Minibinder variants against an Acinetobacter spore coat protein U domain

The starting design was a 72-residue minibinder that lay along its target, a spore coat protein U domain-containing protein from Acinetobacter, with two strands paired to the target's strands and two helices resting nearby.

Target sequence: MKKLFLFLSMLGISSVATAQYCSIDGFSSSELRLQSYQRSQAATSFNITCDKSYSILFNSQNLLSADGMSFVANGPDKLRTKLNLRGANNNLWGVPINQSAAQRQKYIIAVQLLDNPLNGFPAGTYTDQISVDIKF

Starting design: QESEPDSNAVWRFPPGEGRTVRFRLDAELNPDPNAPPVSPAEAQLRSRLEVAERGDDDDVAVMREMAAESQQ

This is the structural model for those sequences.
Amino acid sequence: MKKLFLFLSMLGISSVATAQYCSIDGFSSSELRLQSYQRSQAATSFNITCDKSYSILFNSQNLLSADGMSFVANGPDKLRTKLNLRGANNNLWGVPINQSAAQRQKYIIAVQLLDNPLNGFPAGTYTDQISVDIKF
Amino acid sequence: QESEPDSNAVWRFPPGEGRTVRFRLDAELNPDPNAPPVSPAEAQLRSRLEVAERGDDDDVAVMREMAAESQQ
């Protein structure tokens, strides 16, 4: 009887995913606006999807301390604010934070005006700038 | 040319790179000289209504948590 020669040639398609990326999307707001009254609040959020771990740093131009004390300024005049962070492994500002790979990890930045604007603060636009640095 | 994030932006980048997202934070103190003073009770009501009208539930939850903490 004849020998059967079955050659199951394996298509050597090594489909190892080699194009790893981080992506950022889902911004709930493009800026933060406070009203001119004490305890006014604002927030923004976004999602990060990364295939590997990454470093993220939450900072502000006027940051005073790692617990999120900051201020909005108009020249020498300053109104204190409190910054709050959710979604990271800790709630520290100005310090790089290591994050694990995740799909659609949500980060929330919230701010509250602490000082009372009616307490003799001059009119004008008081500003701060919040930055989020992602290193992958 | 600086860029601000918008609600539909998608930023994608490979390993070995970084990205910086910036949010402008403004408080405009320009009380209308013709507007009546806002009482503390009215300010609190406006704050609660402003928070409740946000479109993102998680943003609202964090803001409410901060408001509760500031009452301590």
């Amino acid at each position: 009887m004849k020998k059967l020669f079955l050659f199951l040639s394996m298509l050597g398609i090594s489909s190892v995913a080699t194009a790893q990326y981080c992506s950022i999307d889902g911004f709930s707001s493009s800026e933060l606006r406070l009203q001119s009254y004490q305890r006014s609040q604002a927030a923004t959020s976004f999602n990060i999807t990364c295939d590997k771990s990454y470093s993220i740093l939450f900072n502000s131009q006027n940051l005073l301390s790692a617990d999120g004390m900051s201020f909005v300024a108009n020249g020498p005049d300053k109104l204190r604010t409190k910054l709050n962070l959710r979604g990271a492994n800790n709630n520290l500002w100005g310090v790089p934070i290591n994050q694990s790979a995740a799909q659609r990890q949500k980060y929330i930045i919230a701010v509250q005006l602490l000082d009372n604007p009616l307490n003799g603060f001059p009119a004008g636009t008081y500003t701060d700038q919040i930055s989020v640095d992602i290193k992958f | 040319q600086e860029s601000e994030p918008d609600s539909n932006a998608v930023w994608r980048f490979p390993p070995g790179e970084g990205r910086t997202v910036r949010f402008r934070l403004d408080a405009e103190l320009n009380p209308d000289p013709n507007a009546p003073p806002v009482s503390p009770a009215e300010a609190q009501l406006r704050s609660r209504l402003e928070v409740a009208e946000r479109g993102d539930d998680d943003d609202v939850a964090v803001m409410r948590e901060m408001a509760a903490e500031s009452q301590q």

Binder W11 and F13, in the first strand, paired with target I24 and C22. The long second strand ran beside target G124 to I134, setting binder F23, L25 and L29 against largely hydrophobic surfaces. The first helix lay on target Y37, and the second crossed target A43, R86 and I108. All structures and binding effects described here were computed rather than measured.

The first design made the binder changes S7G and D59A, and predicted affinity rose. Loop residue 7 gave up a faint contact with target F27. In the second helix, D59 had hydrogen-bonded to target S28 and S45, whereas alanine only grazed target A43 and I108. Binder D56 took over those bonds, and the first helix shifted some contacts from target Y37 toward R39 and S40. Removing one of several clustered carboxylates may have helped, though neither change was tested alone. This design became the incumbent.

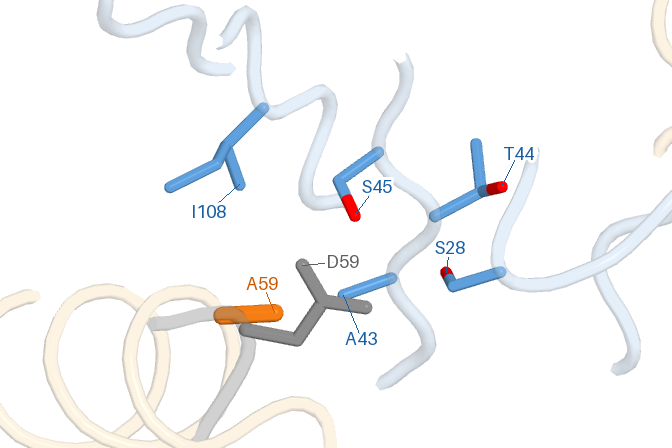
Binder D59A beside target S28, A43, S45 and I108, with the old side chain gray, the new one orange and target residues blue. Throughout, dashed lines are the polar contacts of just the one model drawn; the description keeps to bonds found in a majority of the models.

G7P with W11Y left predicted affinity about level. Proline brushed target F27 from the loop. In the first strand, tyrosine kept tryptophan's backbone bond and packing with target I24 and also reached F27. One aromatic ring seemingly substituted for the other, and neither change was kept.

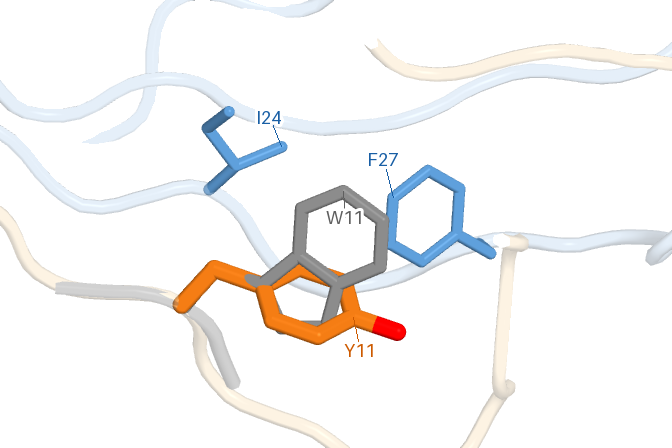
Binder W11Y beside target I24 and F27.

F23T and A27W, both in the second strand, brought a large predicted loss. Binder F23 had filled a pocket formed by target F27, T44, F46, I109 and I130. Threonine instead sat where binder L25 had been, against target L32, L34 and V111, while residue 27 moved its backbone bond from target Y126 to G124 and packed near P117. The strand had apparently slipped by two residues, perhaps because a small polar side chain could not anchor it in the pocket. The incumbent stayed.

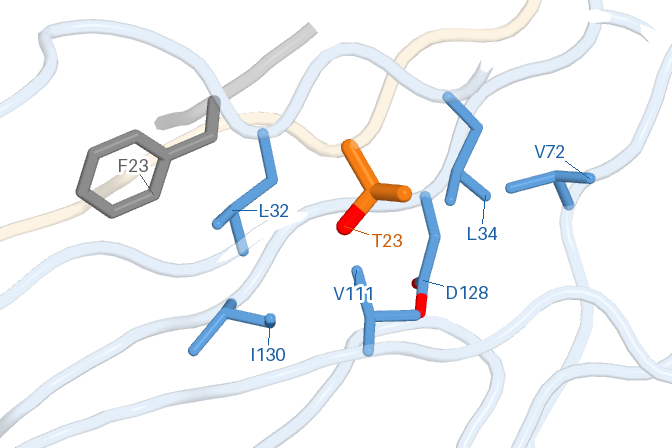
Binder F23T, with the old binder laid onto the new pose, among target L32, L34, V72, V111, D128 and I130.

With E28D and D56N, the design was inferior by the score. In the second strand, the shorter aspartate lost glutamate's hydrogen bond to target T125. In the loop between the helices, asparagine still bonded to target S28 and S45, but the salt bridge to target K106 became a hydrogen bond. Lost reach, lost charge or both could account for the result, and the pair was dropped.

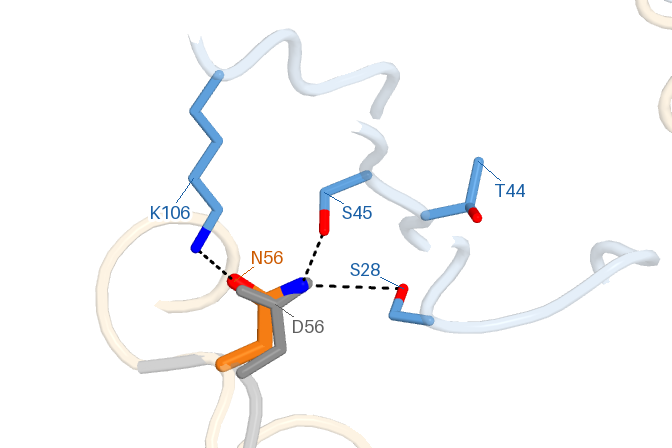
Binder D56N near target S28, S45 and K106.

With Q44D and A59F, predicted affinity fell sharply. Binder Q44, in the first helix, had packed against target R39 and Q41 and bonded to Q112, whereas aspartate made no lasting contact. Phenylalanine at 59 spread over target S28, A43, T44, S45 and I108. Despite that extra contact, the ring may have crowded a spot where alanine let the helix sit close.

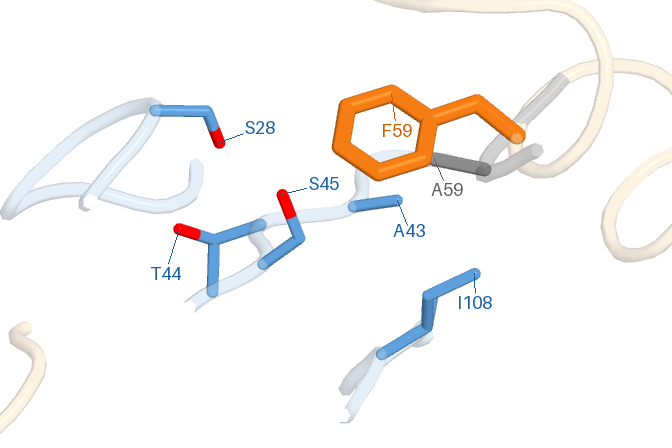
Binder A59F against target S28, A43, T44, S45 and I108.

P15Y combined with A59Y was far inferior to the incumbent by the score. Tyrosine at loop position 15 kept proline's contacts with target Q20 and F136 and added a backbone bond to Q20. Tyrosine at 59 pressed against target A43 and T44 and bonded to their backbone, while binder Q44 lost its packing against target R39 and Q41. Both aromatic replacements at 59 thus accompanied lost first-helix contacts, suggesting limited room there.

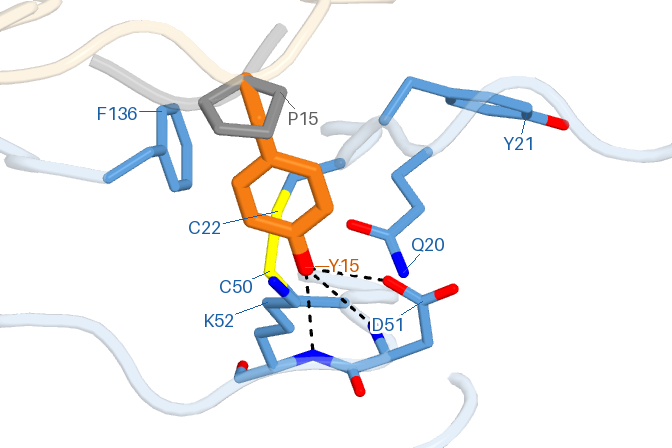
Binder P15Y near target Q20, Y21, K52 and F136.

V21I and R54P produced a predicted loss. The larger isoleucine kept the second strand's backbone bond to target V132 but moved its packing from target F27 to I24, F46 and I134. Binder R54, in the first helix, had hydrogen-bonded to the backbone of target S28 and A43. Proline cannot donate such bonds, made no steady contact and tends to disrupt helices, so it is a plausible cause, although V21I may have contributed.

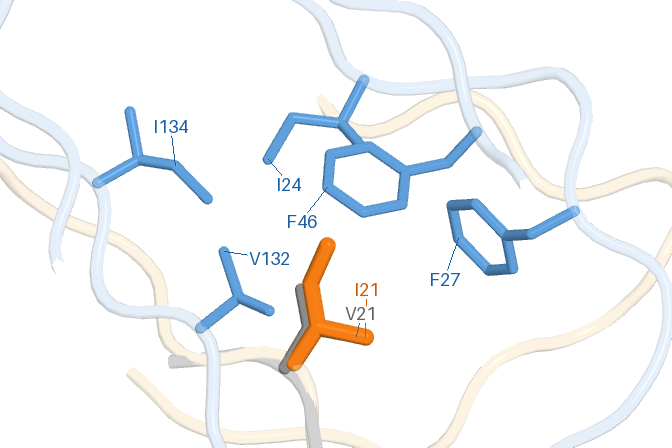
Binder V21I among target I24, F27, F46, V132 and I134.

The design carrying F23L and A67Q showed a large predicted loss. Leucine held the backbone bond to target I130 and touched F27 and S30, but no longer packed against target T44, F46 or I109. Position 67, in the second helix, only skimmed target Q41 with either side chain. An underfilled pocket seems the likelier explanation.

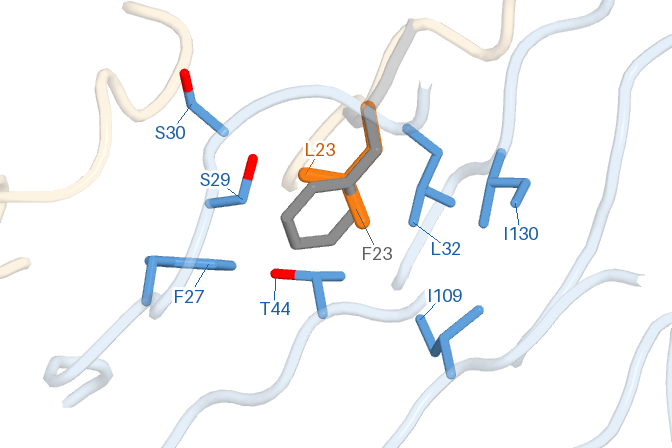
Binder F23L among target F27, S30, T44, I109 and I130.

When F23L was paired with R46S, predicted affinity fell. Leucine gave up the same pocket contacts, while serine in the first helix replaced arginine's glancing contacts with target Q35 and Y37 by a hydrogen bond to Q35. The shared change suggests that leucine, though hydrophobic, was a poor substitute for the ring. The contacts do not clearly explain why this loss was smaller. The incumbent retained F23.

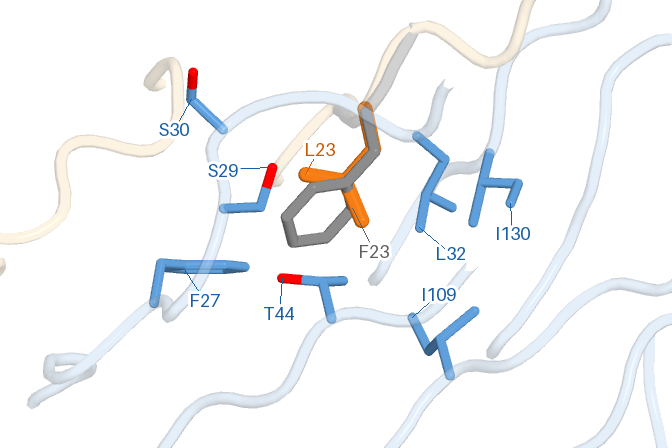
Binder F23L beside target F27, S29, S30, L32 and I130.

G18Y and R24H, in the second strand, made no clear difference to the score. Tyrosine lay against target K135, which glycine had hardly reached. Histidine kept the backbone bond to target L32 but exchanged arginine's salt bridge with target E31 for packing against T127, and binder D26 gained a salt bridge to target R33. These trades may have balanced, and neither change was adopted.

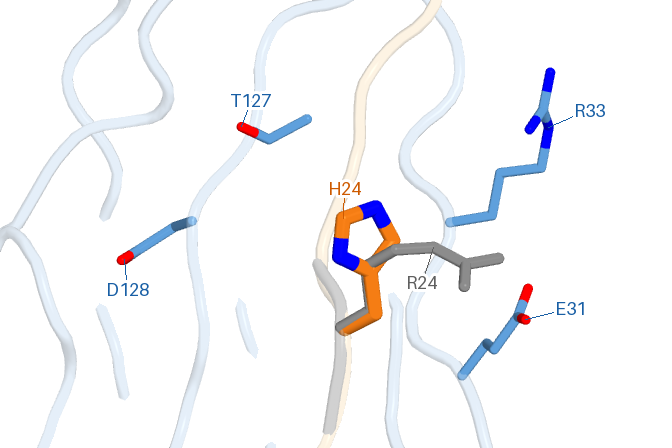
Binder R24H near target E31, R33, T127 and D128.

G16L with D56T was far inferior by the score. In the incumbent, binder G16 made a backbone bond to target F136, and binder D56 engaged target S28, S45 and K106. The variant could not be placed reliably on the target, so its contacts are unknown. Losing glycine's flexibility in one loop or aspartate's charge in the other might be responsible.

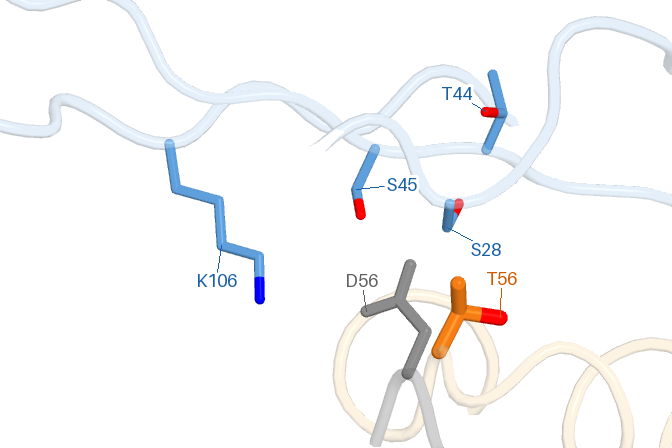
Binder D56T with target S28, T44, S45 and K106.

W11Y together with L25F was on a par with the incumbent by the score. Tyrosine at 11 kept its backbone bond to target I24 and leaned on F27. Binder L25, in the second strand, had rested against target L32, L34, V72 and V111. Phenylalanine instead entered the pocket of target F27, T44, F46 and I109 that binder F23 had occupied, and its backbone bond moved from target D128 to I130. Binder V21 and R19 likewise moved along to pair with target I134 and F136. The strand had slid by two residues, opposite to the earlier slip, and keeping a ring in the pocket may explain why this cost so little. The incumbent was unchanged.

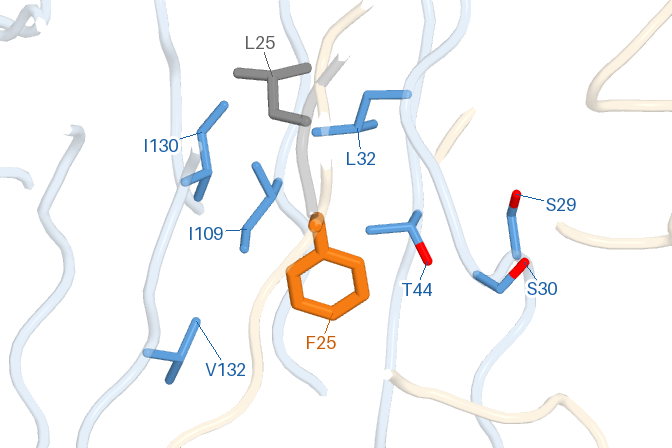
Binder L25F, with the old binder laid onto the new pose, among target L32, T44, I109, I130 and V132.

D58M and M63F, both in the second helix, lowered predicted affinity steeply. Methionine at 58 lay against target K106 and I108 but could not keep the salt bridge to K106. Phenylalanine at 63 met the same target residues as methionine had, Q41, A42 and A43, while the first helix lost packing against target R39, S40 and Q41. The missing charge or the rigid ring's bulk could have mattered, and both changes were discarded.

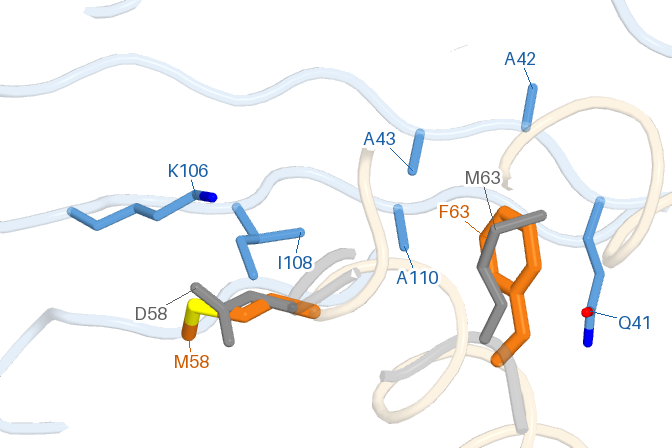
Binder M63F and D58M near target Q41, A42, A43, K106 and I108.

After R19I and E28Q, predicted affinity was essentially unchanged. Both positions lay in the second strand. Residue 19 paired with target I134 through its backbone, which isoleucine did as arginine had. Glutamine at 28 preserved the hydrogen bond and packing with target T125 that the shorter aspartate had lost, suggesting that this contact depended more on length than on charge. Neither change was carried forward.

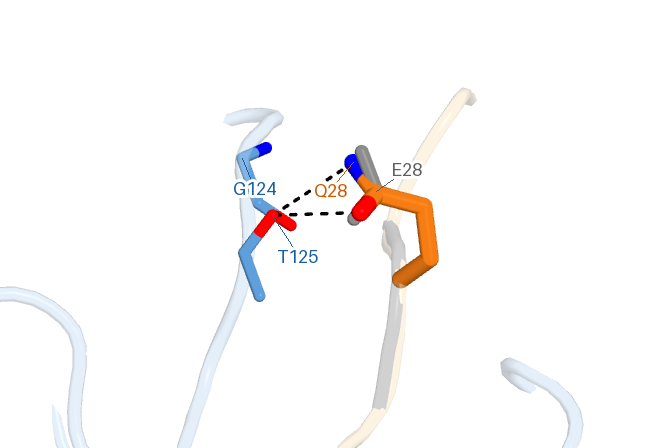
Binder E28Q beside target G124 and T125.

S3I and W11Y gave a predicted gain. Near the binder's N terminus, serine had made no persistent contact, whereas isoleucine lightly touched target I24. Tyrosine at 11 kept the backbone bond to I24 and moved its packing to target F27, while binder R12 gained contact with target S23. Because W11Y had appeared in two designs that scored level, the gain may have come from isoleucine or from the two side chains sharing this hydrophobic patch. So faint a new contact does not fully explain it. This design became the incumbent.

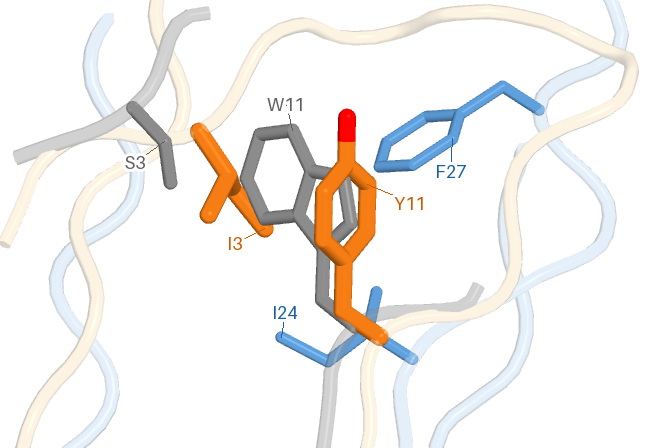
Binder W11Y and S3I near target I24 and F27.

P15N with P40Q scored much like the new incumbent. Proline at loop position 15 had rested on target Q20 and K52, whereas asparagine made a backbone bond to Q20 and lay against target F136. At the start of the first helix, glutamine kept proline's contact with target R39 and added a hydrogen bond to Q38. The new bonds may merely have replaced bonds to water, and the changes were not kept.

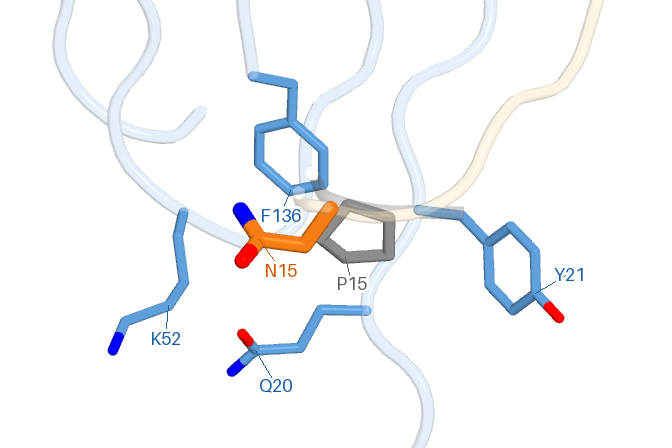
Binder P15N near target Q20, Y21, K52 and F136.

With E4W and R19L, predicted affinity held steady. Glutamate in the N-terminal loop had only grazed target F27, while tryptophan lay against target Q129, where binder R22 exchanged packing for a hydrogen bond. Leucine at 19 kept the backbone bond to target I134, again suggesting that this side chain mattered little. Binder F13 lost its packing with target I24, which may have offset the added contacts. The incumbent stayed.

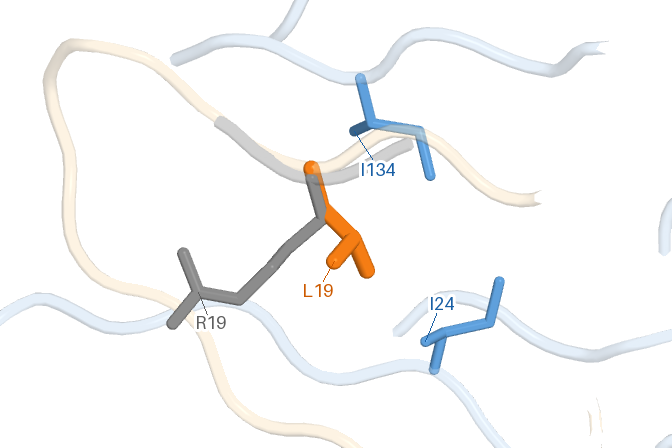
Binder R19L beside target I24 and I134.

The best design overall carried S3I, S7G, W11Y and D59A. It was far superior to the starting design by the score, and its interface was predicted with confidence.

Final design: QEIEPDGNAVYRFPPGEGRTVRFRLDAELNPDPNAPPVSPAEAQLRSRLEVAERGDDDAVAVMREMAAESQQ

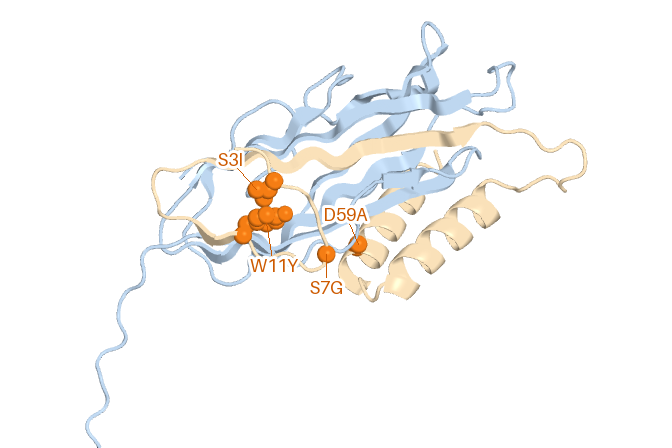
The whole final complex, with the target pale blue, the binder pale orange and the side chains that differ from the start as orange spheres.

The predictions favored a binder that paired its backbone with the target's strands and anchored that pairing with hydrophobic side chains. The clearest preference was for phenylalanine at binder position 23, in the pocket of target F27, T44, F46, I109 and I130, since every design with leucine or threonine there lost ground. Binder L25 and L29 covered the neighbouring hydrophobic surfaces, and aromatic residues at 11 and 13 lay around target C22, I24 and F27, with isoleucine at 3 nearby. Position 19 accepted varied side chains, while position 28 seemed to need the reach of glutamate or glutamine to bond with target T125.

Around the helices, the predictions favored a small residue at binder position 59, aspartates at 56 and 58 facing target K106, and keeping binder Q44, R54 and M63. They argued against aromatic rings at 59 or 63, proline at 54 and, less certainly, a bulky replacement for binder G16. Because every design changed two positions at once, these preferences remain inferences, and added contact alone was no reliable sign of a predicted gain.